# A nanobody against an ArsR-family regulator

The target was an ArsR-family transcriptional regulator from Chitinophagaceae, possibly a single domain of it. Its largely helical site combined hydrophobic residues, including I40, L44 and L103, with R37, D41, H47, D48, Y96 and N100.

Target sequence: MLNKPSVPTEGNNAPLLQGEELQLRKAHYLLKALDHRLRIDMILFIHDKGSCTVTDIFISFRLVQAVASQHLAILRRANLVHTERQGKNIYYSLNYPRLNQMLHLIGGLS

Starting nanobody: QVQLVESGGGLVQAGGSLRLSCAASGSIPVVLQRGWYRQAPGKQRELVAAIILNSILRYADSVKGRFTLSRDNAKNTVYLQMNSLKPEDTAVYYCNVKARRTYWGQGTQVTVSS

In silico complex, binder last:
């Protein structure tokens, strides 16, 4: 399918360029989020639990809480996890529709 | 109802080879992990080999260099090629798919005699 130009030569096609740069930035965050062994293991851990807190994660992986939070933020920025507040705790769960999109994209690159 | 069907197990002499197959009876969406686990008598089930997120291959240290995981997506099938088999590889081998649900095969016995 034809895509809009991603880089103009000189002109001000700013609205289309801003849209394409946003798409590229989202793809960058997705690829970066998956390019780390610990984050892959965190995705699998969250899957096995169904949902879990940052405490469940940093205890299981023997991490400092701040490190676990940083990795979870990377996953959240890539829209790979959802958060839900229940009382004093924030629960993380996987975004399966987004993971499915990612799996199709990776399959297409091979 | 999707089922996983293993085949290829059996009895083999040490140093020999076997190839396990696991076919899915239908399509499974959003597969996070496909692979093989094994369980020897009196031991916990352990991961042998897996493909994660359709791209990352992982092997147990005890099988690296001897076992090779491969797949045929058109047939919804994964294969485990087991070379240079040792008596300690004796176990029931289980096909596993982690998707929104976790699917297990019935298990296939692999026995390696000395």
């Amino acid at each position: 399918m034809l895509n809009k130009p991603s880089v103009p030569t000189e002109g001000n096609n700013a609205p289309l360029l801003q849209g394409e740069e946003l798409q590229l930035r989202k793809a960058h965050y997705l690829l970066k989020a998956l390019d780390h062994r610990l984050r892959i293991d965190m995705i699998l851990f969250i899957h096995d639990k169904g949902s879990c807190t940052v405490t469940d994660i940093f205890i299981s992986f023997r991490l400092v809480q701040a490190v676990a939070s940083q990795h979870l933020a990377i996953l959240r920025r890539a829209n790979l996890v959802h958060t839900e507040r229940q009382g004093k705790n924030i629960y993380y769960s996987l975004n399966y529709p987004r993971l499915n999109q990612m799996l199709h994209l990776i399959g297409g690159l091979s | 109802q999707v089922q996983l069907v293993e085949s290829g197990g059996g009895l083999v002499q040490a140093g020999g080879s076997l190839r396990l197959s696991c076919a899915a009876s239908g399509s499974i969406p959003v597969v996070l992990q496909r692979g093989w686990y094994r369980q020897a008598p009196g031991k916990q089930r352990e991961l042998v080999a897996a493909i994660i997120l359709n791209s990352i291959l992982r092997y147990a240290d005890s099988v690296k260099g001897r076992f090779t995981l491969s797949r045929d997506n058109a047939k919804n099938t994964v294969y485990l090629q087991m070379n240079s088999l040792k008596p300690e590889d004796t176990a029931v081998y289980y096909c596993n798919v982690k998707a929104r649900r976790t699917y297990w095969g019935q298990g296939t016995q692999v026995t390696v005699s000395s």

All structures and binding effects described here were computed, not measured. Numbering ran sequentially along each chain, without an antibody scheme. Every candidate changed the running best binder and was compared with it.

## CDR1 and CDR2 near target L103

V31A+S55D changed residues that grazed target L103 and I106, respectively. The binder was predicted to bind less tightly. No reliable pose emerged, and such faint original contacts did not explain the loss.

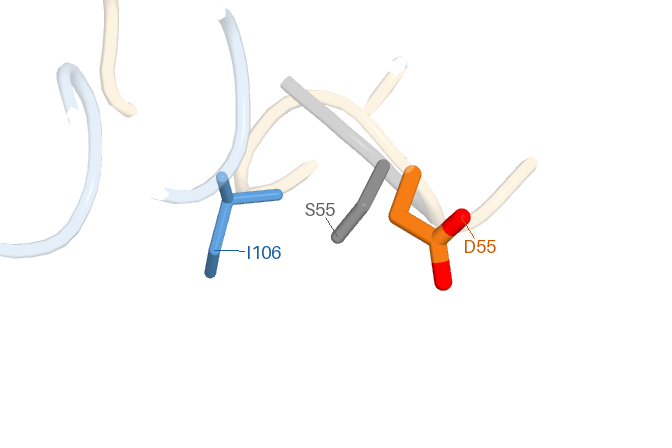
S55D beside target I106, with old side chains gray, new ones orange and target residues blue in all close-ups. In every panel, a dashed line is a polar contact in that particular model; the description keeps to bonds found in a majority of the models.

L53F+R101G replaced a leucine resting on target M102 and L103 and an arginine without a steady partner. The pair strengthened predicted binding and was carried forward. F53 additionally reached target L34, I40 and I43, G101 brushed target H47, and binder V30 gained target L99. The larger ring probably filled the hydrophobic patch better, although neither change was tested alone.

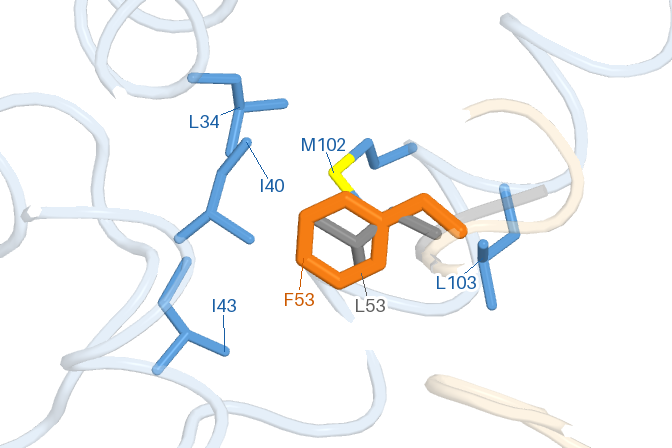
L53F with target L34, I40, I43, M102 and L103.

Q33L+F53Y+A99V altered that ring, a glutamine skimming target L44 and an alanine whose backbone hydrogen-bonded to target H47. It yielded a far weaker predicted grip. The binder could not be placed reliably; burying tyrosine's hydroxyl among hydrophobic residues may have contributed.

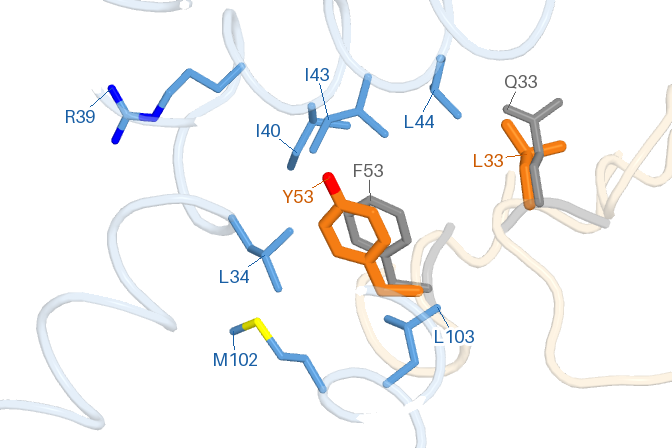
F53Y and Q33L with target L34, R39, I40, I43, L44, M102 and L103.

## Target H47 and the R37–D41 edge

In L32H+I56P, the leucine had lain against target H47 and L99, while the isoleucine grazed target I40. Predicted affinity fell sharply, with no dependable pose. Histidine may have been too polar here, or proline may have distorted CDR2.

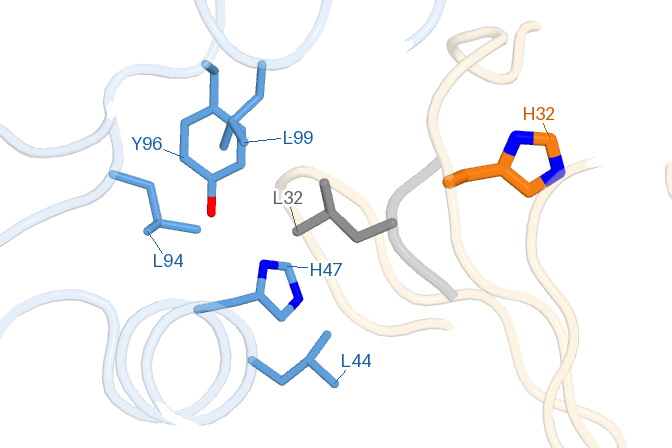
L32H laid onto the earlier pose, with target L44, H47, L94, Y96 and L99.

V31F+L32Y replaced the same leucine and the valine near target L103. The modelled hold loosened greatly. In a different pose, F31 brushed target N100 and Y32 met target H47 and Y96, suggesting that the original arrangement could not accommodate both rings.

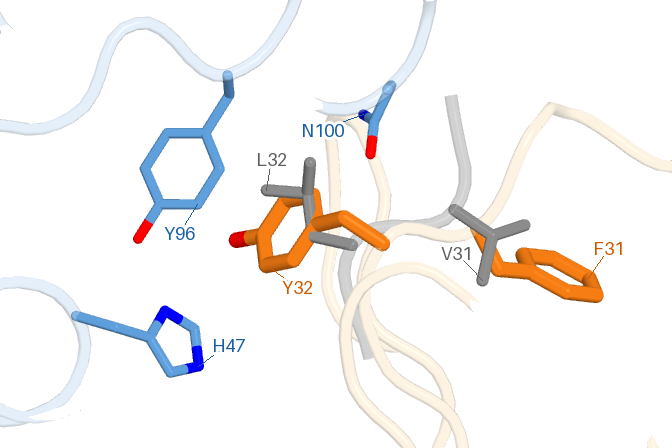
L32Y and V31F with target H47, Y96 and N100, the old binder laid onto the new pose.

F53I+R58T changed the ring in the hydrophobic patch and an arginine that lay against like-charged target R37 while salt-bridging target D41. Much looser binding was predicted, and the pose was uncertain. Isoleucine probably lacked the ring's reach, and threonine could not form the salt bridge.

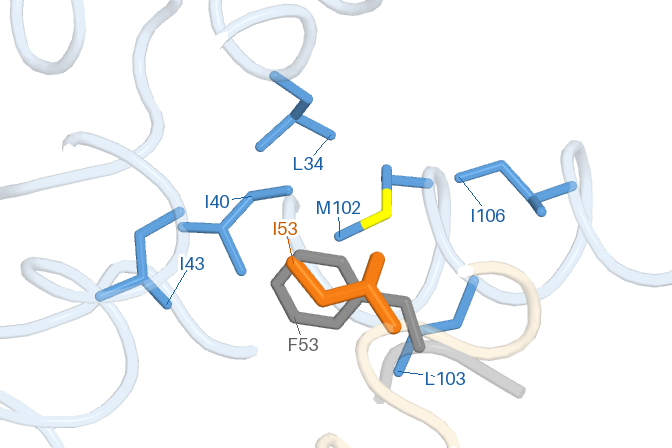
F53I with target L34, I40, I43, M102, L103 and I106.

V31T+I56L+R58L again replaced that arginine, along with residues skimming target L103 and I40. This greatly weakened computed binding and left no trustworthy pose. Losing the charge opposite target D41 was a plausible contributor.

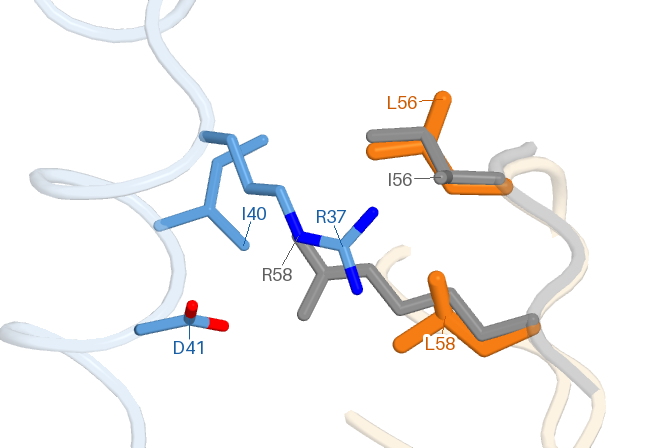
R58L and I56L laid onto the earlier pose, with target R37, I40 and D41.

## Target Y96 and N100, and the hydrophobic patch

V30A+R100E changed a valine touching target Y96, L99 and N100 and an arginine resting on target Y96. It yielded a firmer predicted grip and became the running best. A30 kept target N100 and added a backbone hydrogen bond to it, E100 kept target Y96, and binder F53 lost target M102. The smaller alanine may have let the backbone approach, though the charge reversal could also have helped.

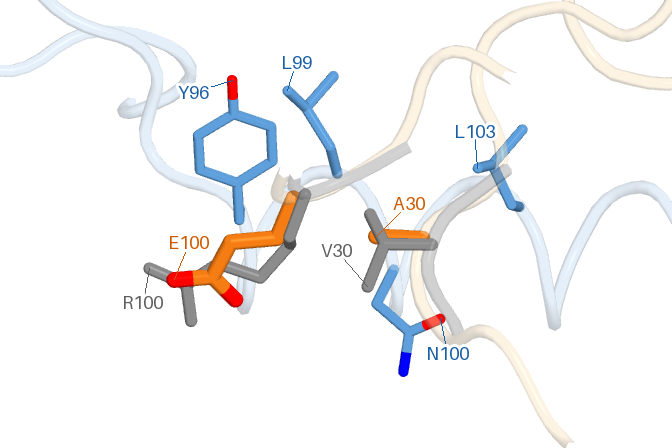
V30A and R100E with target Y96, L99, N100 and L103.

F53K+R58P removed the ring on target L34, I40, I43 and L103 and the arginine paired with target D41. Expected affinity dropped steeply. The binder shifted pose, with K53 salt-bridging target E84 and P58 on target Y96, probably in part because a charge was unsuited to the hydrophobic patch.

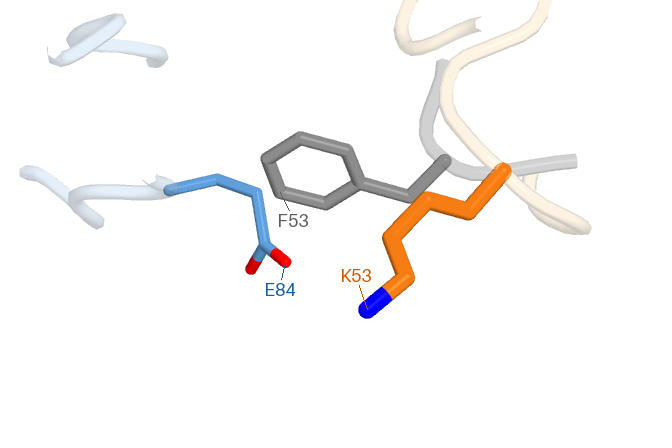
F53K with target E84, the old binder laid onto the new pose.

I52Y+F53M+A99L replaced the same ring, the isoleucine on target L44 and the alanine bonded to target H47. The predicted hold loosened greatly. Y52 kept target L44, but M53 missed target L34, and the backbone hydrogen bonds from binder positions 99 and 30 disappeared. The added bulk may have displaced the loops.

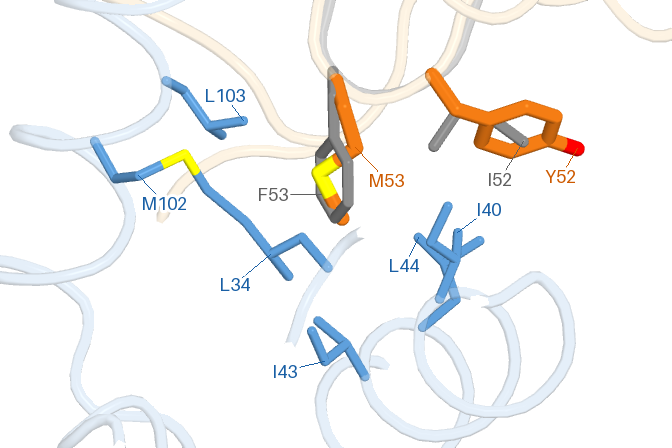
F53M and I52Y with target L34, I40, I43, L44, M102 and L103.

## Target L44, H47 and D48

I52T+K98Y changed the isoleucine on target L44 and a lysine that lay along target H47 and salt-bridged target D48. The binder was predicted to bind far less tightly. T52 moved to target I40, Y98 kept only target H47, and binder F53 lost target I43. New CDR1 contacts apparently could not offset the missing salt bridge and altered packing.

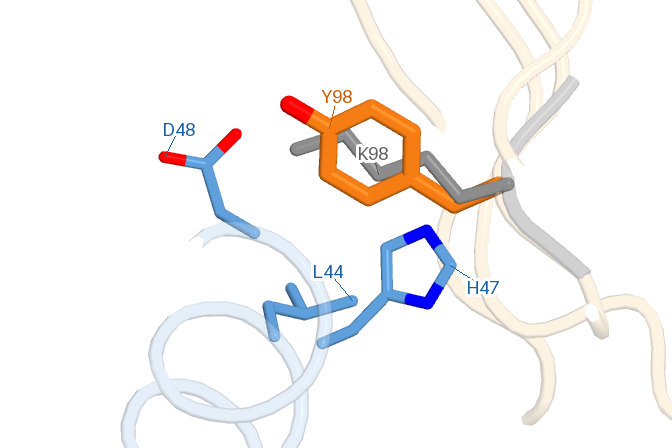
K98Y with target L44, H47 and D48.

L32K+F53R replaced the leucine against target H47 and L99 and the ring in the hydrophobic patch. Modelled binding weakened severely, with no settled pose. Burying positive charges on these largely nonpolar surfaces was probably costly.

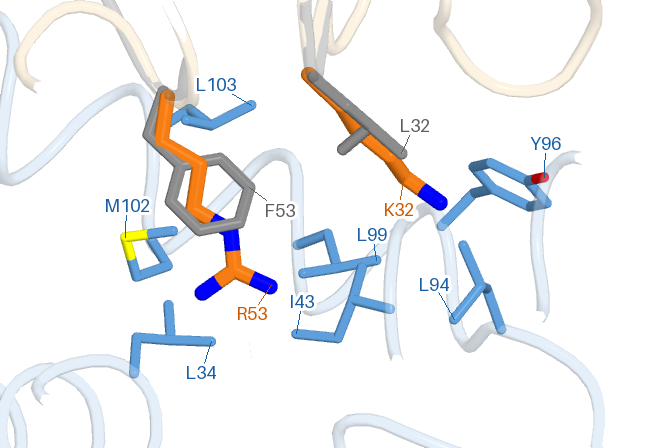
F53R and L32K laid onto the earlier pose, with target L34, I43, L94, Y96, L99, M102 and L103.

## CDR2 from target D41 to G107

F53H+R58F exchanged the ring in the patch and the arginine facing target R37 and D41. It yielded a much weaker predicted grip and no reliable placement. Histidine's smaller, polar ring likely suited the patch poorly, while F58 offered target D41 no charge.

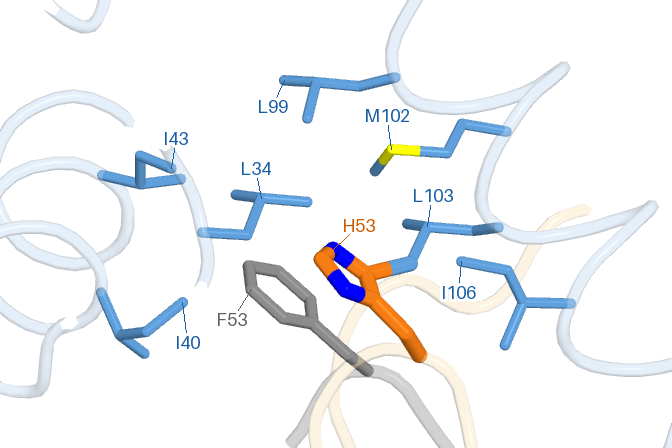
F53H with target L34, I40, I43, L99, M102, L103 and I106.

P29T+N54V+L57K changed a proline grazing target N100 and two residues with no steady contacts. Predicted affinity rose, and all three changes were kept. V54 settled against target I106 and G107, T29 still grazed target N100, K57 had no steady partner, and binder R58 stopped packing against target R37. Valine's added nonpolar contact was a likely, though unisolated, cause.

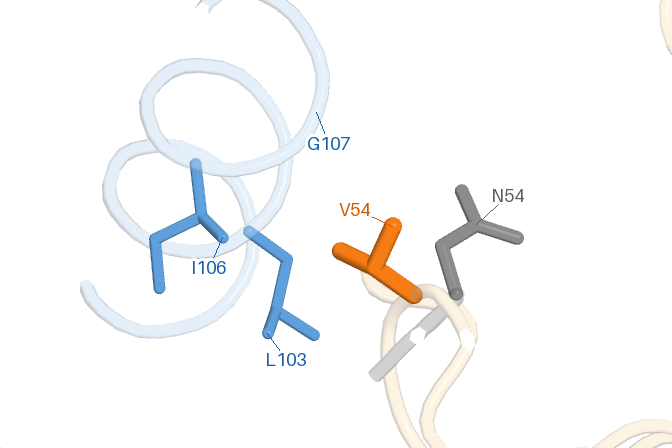
N54V with target L103, I106 and G107.

L32I+I52F+F53R altered the residues on target H47 and L99, on target L44, and in the patch, respectively. The computed hold loosened greatly, and the pose was unresolved. Arginine again put a charge into hydrophobic surroundings, a probable part of the loss.

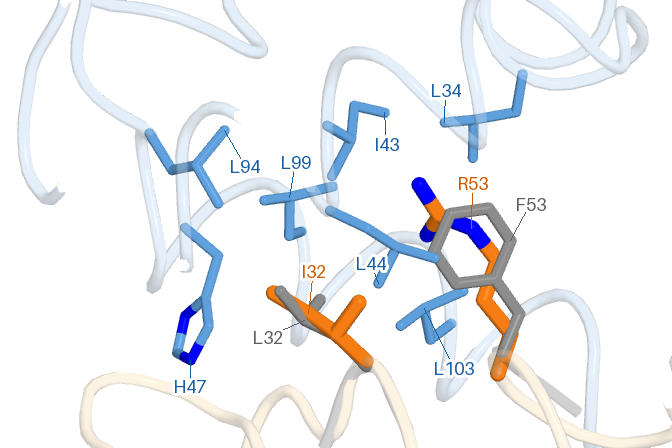
L32I and F53R laid onto the earlier pose, with target L34, I43, L44, H47, L94, L99 and L103.

V54Q+G101R replaced the valine on target I106 and G107 and the glycine brushing target H47. Looser binding was predicted. Q54 kept both neighbors and hydrogen-bonded to the backbone of target L103, but R101 found no steady partner and binder F53 lost target I43. The new bond apparently did not compensate for poorer packing.

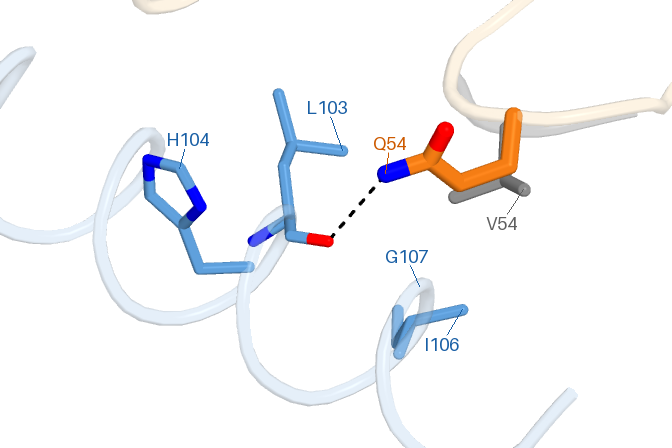
V54Q with target L103, H104, I106 and G107.

## CDR3 at target H47 and the flanking loops

A30H+K98Y changed the alanine, then touching target Y96 and bonded to target N100, and the lysine paired with target D48. Predicted binding weakened drastically, without a credible pose. Histidine may have crowded the backbone bond, and tyrosine could not supply the salt bridge.

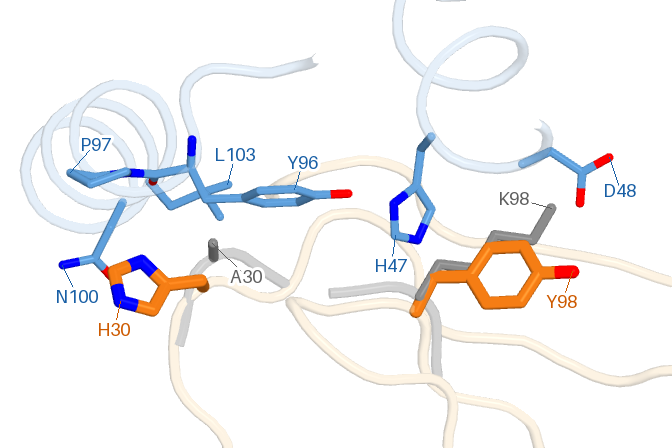
A30H and K98Y with target H47, D48, Y96, P97, N100 and L103.

V31A+K98H+G101S replaced that lysine and residues lightly touching target L103 and H47. It yielded a far weaker modelled grip and an uncertain pose. Histidine, shorter and mostly neutral, was probably a poor partner for target D48, although V31A had also appeared in an earlier loss.

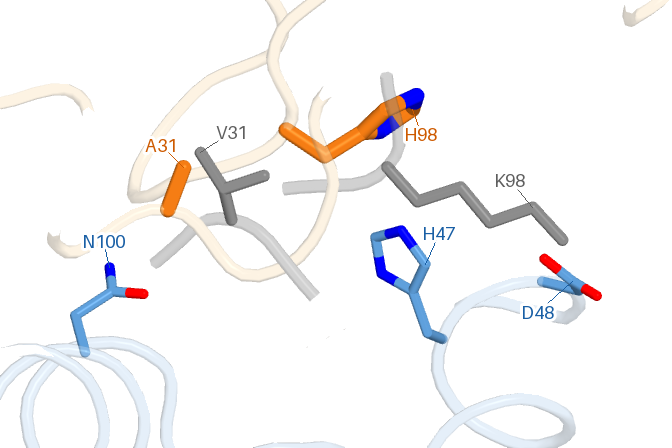
K98H and V31A with target H47, D48 and N100.

V54M+R58Y+A99S changed the residues meeting target I106 and G107, target D41, and target H47, respectively. Predicted affinity fell. M54 shifted to target L103, Y58 had no steady contact, S99 kept the backbone bond, and binder F53 regained target M102. The lost salt bridge and valine contacts probably both mattered, but this milder decline suggested that R58's removal alone did not explain the earlier large losses.

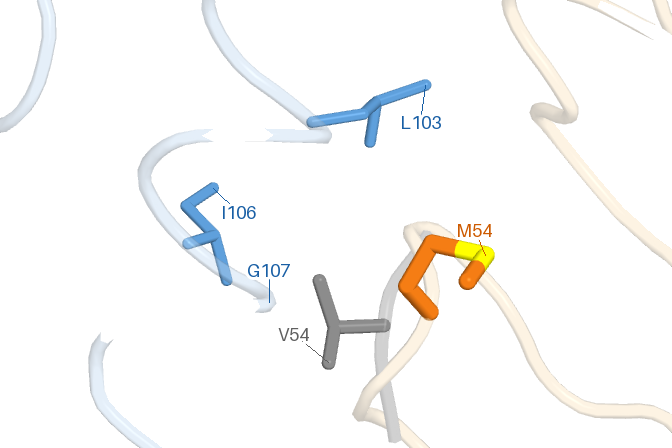
V54M with target L103, I106 and G107.

## The complex and what the target wants

The best design carried P29T+V30A+L53F+N54V+L57K+R100E+R101G. It was predicted to bind far better than the start, with a confidently modelled interface.

Final nanobody: QVQLVESGGGLVQAGGSLRLSCAASGSITAVLQRGWYRQAPGKQRELVAAIIFVSIKRYADSVKGRFTLSRDNAKNTVYLQMNSLKPEDTAVYYCNVKAEGTYWGQGTQVTVSS

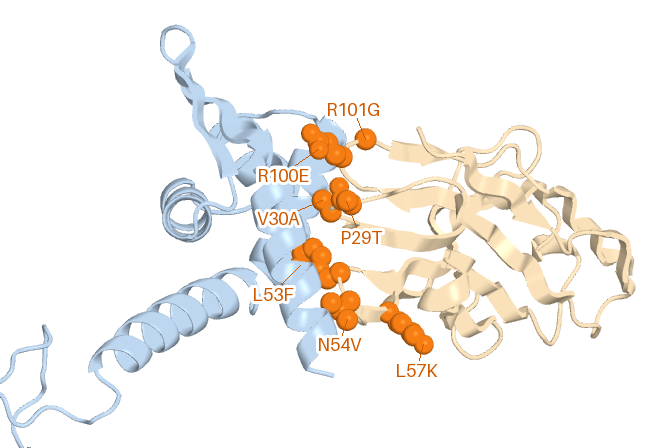
The final complex, with the target pale blue, the binder pale orange and side chains that differ from the start as orange spheres.

The predictions favored a hydrophobic center: phenylalanine at binder position 53 against target L34, I40, I43 and L103, supported by aliphatic L32 on target H47 and L99, I52 on target L44, and V54 on target I106 and G107.

Around it, they favored long, positive side chains at binder positions 98 and 58, pairing with target D48 and D41. Small residues suited binder positions 30 and 99, whose backbones bonded to target N100 and H47. Binder E100 rested on target Y96, and binder T102 hydrogen-bonded to target H47.

The predictions disfavored polar or charged residues at binder positions 32 and 53, extra bulk at 30, 52 and 99, and loss of either salt bridge. Because every candidate combined changes, these preferences for individual positions remained inferences.